Our target was a MobA-like NTP transferase domain-containing protein from Methylophaga, possibly just one domain of it: MALEKVAPIILAAGKSTRFGSNKLLAEVEFKGITQALLLHTLSPWLDVFERVYLVTPKENQLIEEACHSIDHSIEFIKAEQSELGMGHSLAAGVEACHSSQGYLIGLADMPMIEPEILENLVNKLEQGFPIAAPYFEGRRGHPVAFSQIYRDALLALSGDVGAKSILLENEKLIEKVNVKSSSVLTDIDLKSDLSVLS

Our starting binder was a nanobody of 122 residues: QVQLQESGGGLVQAGGSLRLSCAASGNIFSIPLMGWYRQAPGKEREFVASITSDGRIFYADSVKGRFTISRDNAKNTVYLQMNSLKPEDTAVYYCAVAAPLRDSGPRPKAYWGQGTQVTVSS

In silico complex, binder last:
């Protein structure tokens, strides 16, 4: 893979919900377009990055099929141990990337993230901040930017909490990007959250 | 169990210079990041400068050209040479490190010094 300054990684290897099939493949209408939830999430990222690393379950054929129209813009990373938790998925994504400045890590079920937020977080890493994260009304959201100095810590993650332990132990090093929208806190669960998109 | 000891602060007239230092000690495996932050009364803490263990250096725009960060890896010490000081540089300066402990795996934790006062009179 080519060396990149900031590697955009989207985690799409979450466990199926008890509501049935993979919610990322559910067709939803957003901004006048009906398509898979995953594609809505990817759209603002592809406005900022030429390629995005998408971390998937080992069994990912339906995800790859859903992305066929943009597959040249996606690097699919199969997370062999994704069932053991988000930490394993994140570590798989970081292991597959080579980056000179760090990683921008997001979730595949957050379609309301604006491109300007992604750009601002990348700029914070370029300015030398070790960690940057968006905040809405004092609450930390997604995506989160990690400097390359955290590569070994990210590779060592396991369990369900993802990078939360790193963030808690480095809290005062987090550069806060205050935002005026709760988009950075809003993940889509197919239940009541679909009304937020309309 | 990391201790950070800052020194070098004080009172100086505008245009003057100070050199801050901060020595890290304790159960430290490595120190991938060392840096300086500052906090003026009534303001939030702000980034000043940082240096990685492989020598990459970053400065806040407000101090570029006037401040120089360096480190001595053998002594686990970071320095901040502050030249052409302005009254706006008046603040408590905090040393910060991100360092994994010897027995805790590769995950860095942030450690902070107690701070040293820099006062620049006009």

Let's begin with the site, which spanned helices and loops on the target. The binder's L33 in CDR1 lay against target P130 and I149, and its F58 in CDR2 against target G128. Framework residues Y37, F47 and W112 together covered target F129, K172 and L173. CDR3 residues 106 to 110 ran across a helical surface that included target Y150, D152, E169 and N170, with binder R107 forming a salt bridge to E169.

Numbering is sequential along each chain and follows no antibody scheme. Every structure and binding effect here was computed, and none was measured. Each trial made one swap in the parent sequence, meaning the best design up to that point.

## Trial 1: L33->E

Relative to the parent sequence, L33->E was predicted to bind far worse. The leucine had rested on target P130 and I149, both nonpolar, and with glutamate the binder could not be placed reliably. Burying a charge against that greasy patch was probably too costly.

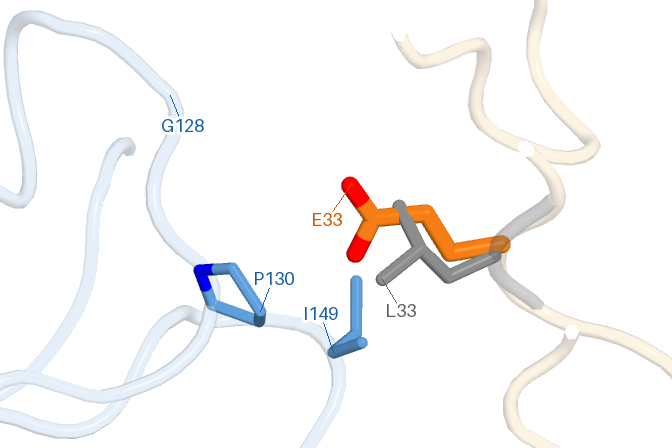
L33->E laid onto the parent's pose, with the old side chain gray, the new one orange, and target G128, P130 and I149 blue. The close-ups each come from a single predicted structure, whose polar contacts are dashed; only those that persist from model to model count as bonds in the text.

## Trial 2: A110->H

With A110->H, the binder's modelled hold on the target loosened. Alanine had nestled against target N170 and L173 while its backbone hydrogen-bonded to N170 and the backbone of E169. The variant's position was uncertain, but such a close approach may have left little room for a ring.

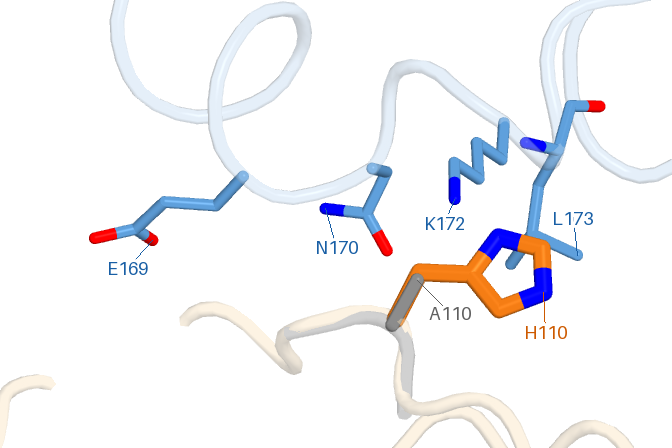
A110->H laid onto the parent's pose, beside target E169, N170, K172 and L173.

## Trial 3: K109->F

Consider K109->F, which improved predicted binding and was carried forward. Both side chains leaned on target E169, but the lysine had made no salt bridge there, so its charge may have contributed little. Binder P32 also gained a contact with target I149, suggesting a subtle change in seating.

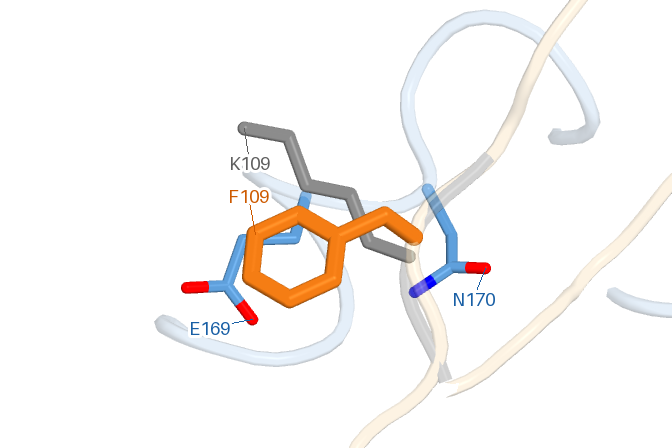
K109->F beside target E169 and N170.

## Trial 4: F58->Y

Introducing F58->Y into the binder lowered its predicted affinity. Either ring lay against target Q127 and G128, so the contacts did not explain the loss. Perhaps the added hydroxyl gave up water without finding a partner.

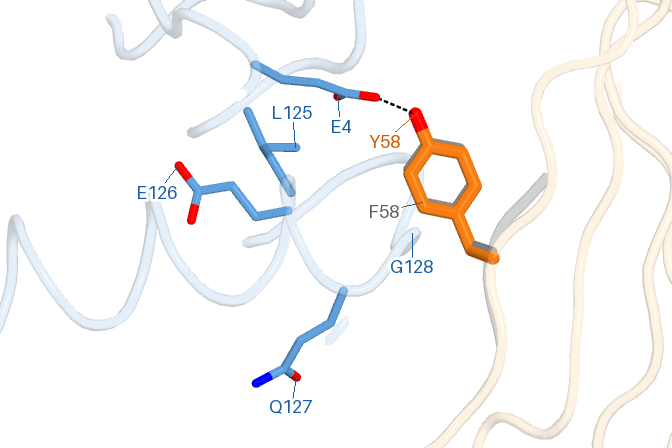
F58->Y with target E4 and L125 through G128.

## Trial 5: S50->G

Compared with the parent sequence, S50->G was expected to bind much more weakly. Serine had only grazed target G128, yet without it no dependable binding arrangement emerged. Glycine frees the backbone, so the serine may have mattered more for the binder's own shape than for that contact.

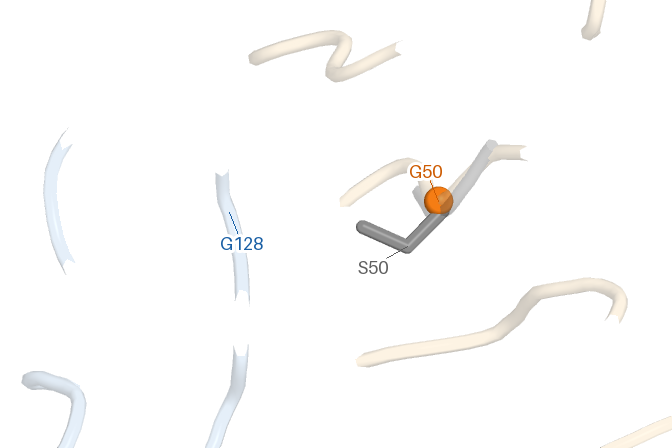
S50->G near target G128.

## Trial 6: P108->M

With P108->M, the computed grip tightened, and methionine joined the parent sequence. Proline had touched target Y150 and made a backbone hydrogen bond to N170. Methionine kept both and also reached target I149. That extra nonpolar contact apparently outweighed a cost next door, where binder R107 stopped packing against target S165, I166 and E169.

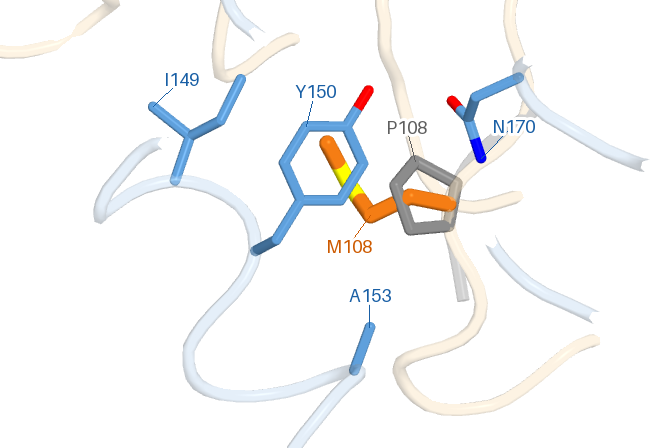
P108->M among target I149, Y150, A153 and N170.

## Trial 7: L101->Q

Now take L101->Q, which left predicted binding about where it was. Neither residue made lasting contact with the target, which probably explains why trading a greasy side chain for a polar one mattered so little. Leucine stayed.

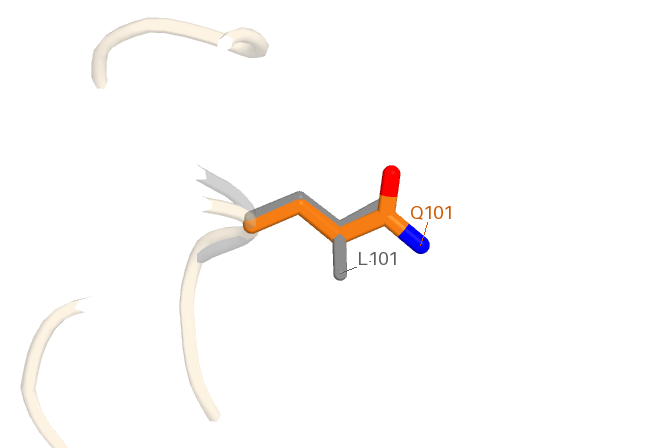
L101->Q, with no target residue close enough to draw.

## Trial 8: S50->L

Putting S50->L into the binder reduced its computed affinity. Leucine brushed target G128, as serine had, and also P130, but binder R56 lost a hydrogen bond to the backbone of target S100. The added bulk may have nudged CDR2 out of position for little in return.

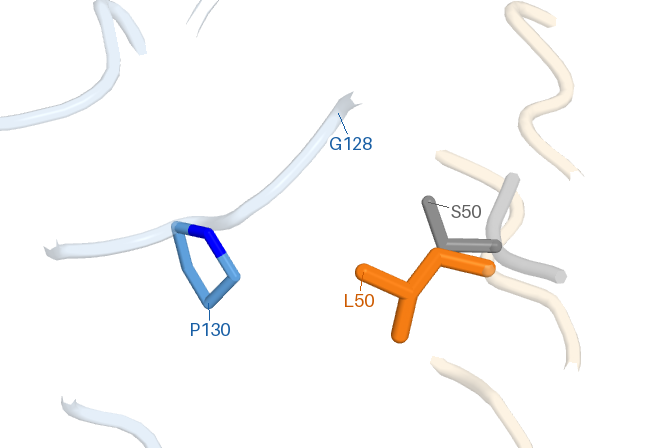
S50->L near target G128 and P130.

## Trial 9: M108->Y

Against the parent sequence, M108->Y was predicted to bind far worse. Methionine had fitted against target I149 and Y150, whereas tyrosine gave no trustworthy picture of the complex. A rigid ring presumably could not follow the path of a flexible chain.

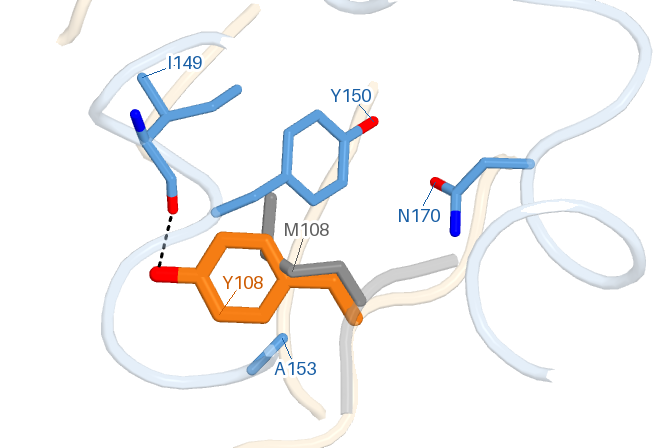
M108->Y among target I149, Y150, A153 and N170.

## Trial 10: F109->V

With F109->V, the modelled hold was essentially unchanged, and phenylalanine stayed. Valine still touched target E169, while binder R107 regained its packing there and binder M108 picked up target A153. So an aromatic ring seemed dispensable, perhaps because the neighbours made up the difference.

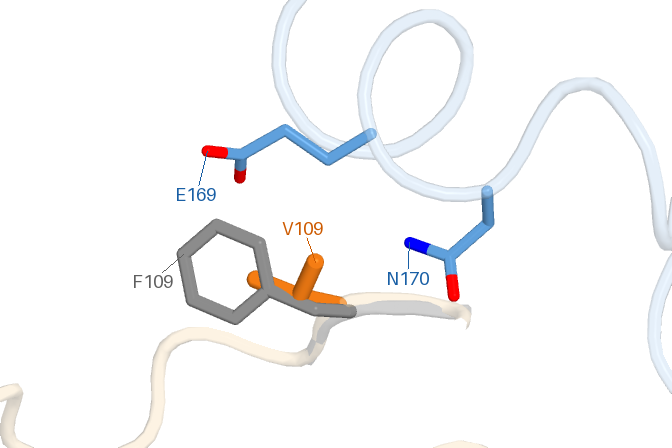
F109->V beside target E169 and N170.

## Trial 11: P106->W

Consider next P106->W, which worsened predicted binding. Tryptophan met the same target residues as proline, D152 and A156, so the contacts offered no explanation. Proline restricts the backbone, and it may have helped hold CDR3 in shape.

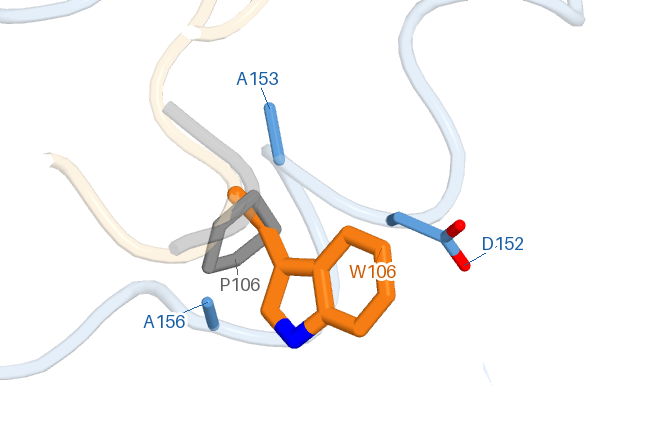
P106->W beside target D152, A153 and A156.

## Trial 12: M108->N

Introducing M108->N sharply lowered the expected affinity. Where methionine had lain against target I149 and Y150, the asparagine variant found no convincing fit. Its short, polar side chain was probably a poor match for that nonpolar surface.

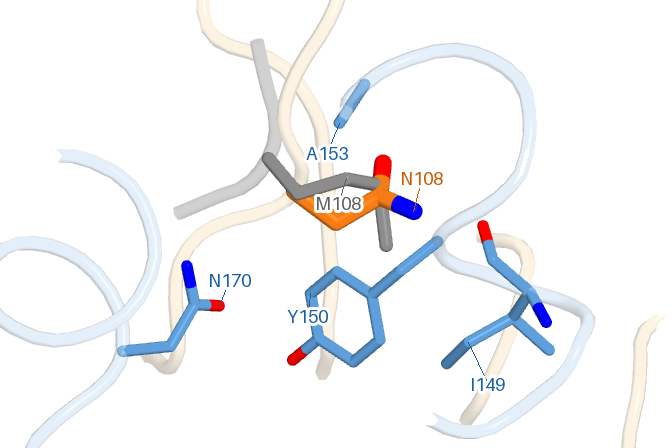
M108->N laid onto the parent's pose, among target I149, Y150, A153 and N170.

## Trial 13: M108->W

Relative to the parent sequence, M108->W was computed to bind much worse. Methionine's contacts with target I149, Y150 and N170 gave way to an uncertain placement. Tryptophan is amply hydrophobic, so the likely trouble was size and shape, as with tyrosine.

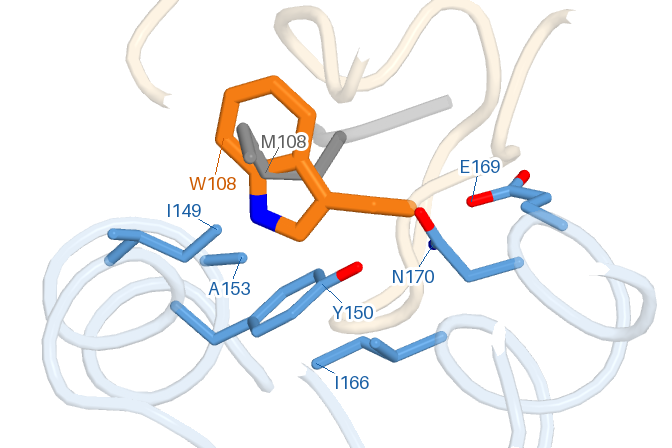
M108->W laid onto the parent's pose, among target I149, Y150, A153, I166, E169 and N170.

## Trial 14: P100->R

With P100->R, the predicted hold on the target tightened, and the swap was kept. Proline had made no consistent contact, but arginine formed a salt bridge with target D152. Its length and positive charge apparently let this CDR3 position join the interface.

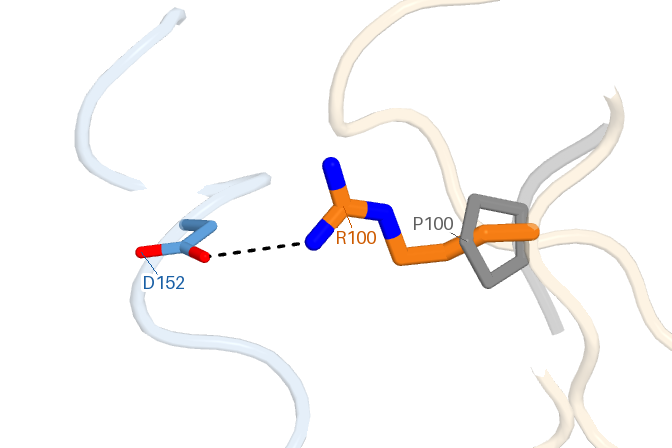
P100->R with target D152.

## Trial 15: S50->Q

Then take S50->Q, which greatly worsened modelled binding. Serine had just skimmed target G128, and the glutamine variant could not be positioned with confidence. Since glycine and leucine had also fared poorly, this spot may have needed a side chain, but only a small one.

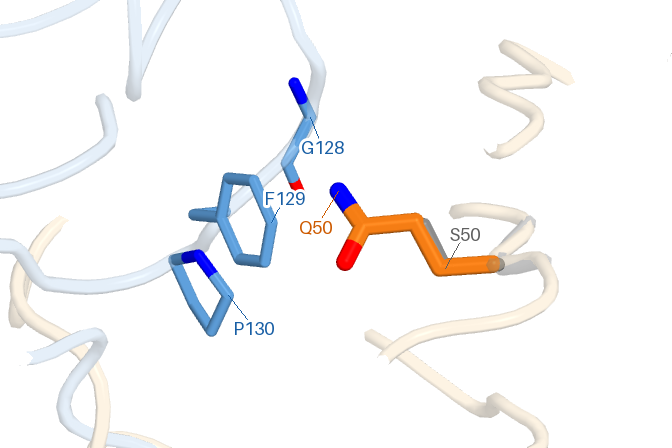
S50->Q laid onto the parent's pose, near target G128, F129 and P130.

## Trial 16: F58->L

Bringing F58->L into the binder lowered its predicted affinity. Leucine kept the contacts with target Q127 and G128 and even added F129, so touching more residues was not enough. Alongside the tyrosine result, this suggested a preference for a flat, wholly nonpolar ring.

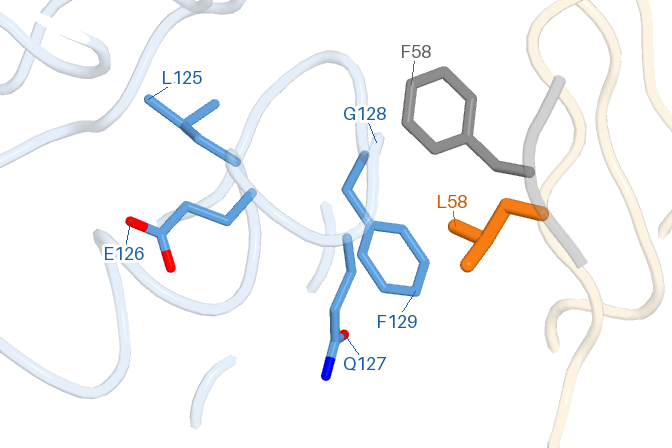
F58->L with target L125 through F129.

## The resulting design

The best design combined K109->F, P108->M and P100->R, and was predicted to bind far better than the start, with a confidently modelled interface.

Here is its sequence: QVQLQESGGGLVQAGGSLRLSCAASGNIFSIPLMGWYRQAPGKEREFVASITSDGRIFYADSVKGRFTISRDNAKNTVYLQMNSLKPEDTAVYYCAVAARLRDSGPRMFAYWGQGTQVTVSS

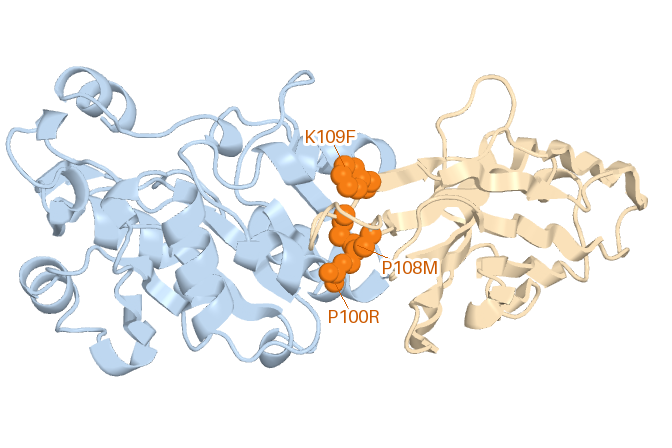
The whole final complex, with the target pale blue, the binder pale orange, and the side chains from P100->R, P108->M and K109->F as orange spheres.

So what did this target want from a binder? The predictions favored nonpolar side chains of the appropriate shape: binder L33 against target P130 and I149, a flexible M108 against target I149 and Y150, and F58 over target Q127 and G128. At binder position 109, phenylalanine did better than lysine, and valine served about as well as phenylalanine. Framework Y37, F47, R45 and W112 added contacts, though none was varied.

Around that packing, the favored design paired binder arginines with target acids, R100 with D152 and the untested R107 with E169. It also kept backbone hydrogen bonds from binder M108 to target N170 and from the small A110 to target E169.

As for what to avoid in the binder, the predictions went against a negative charge at 33, an aromatic or short polar residue at 108, and histidine's bulk at 110. They also favored leaving S50, F58 and P106 alone, even where a replacement touched as much of the target or more.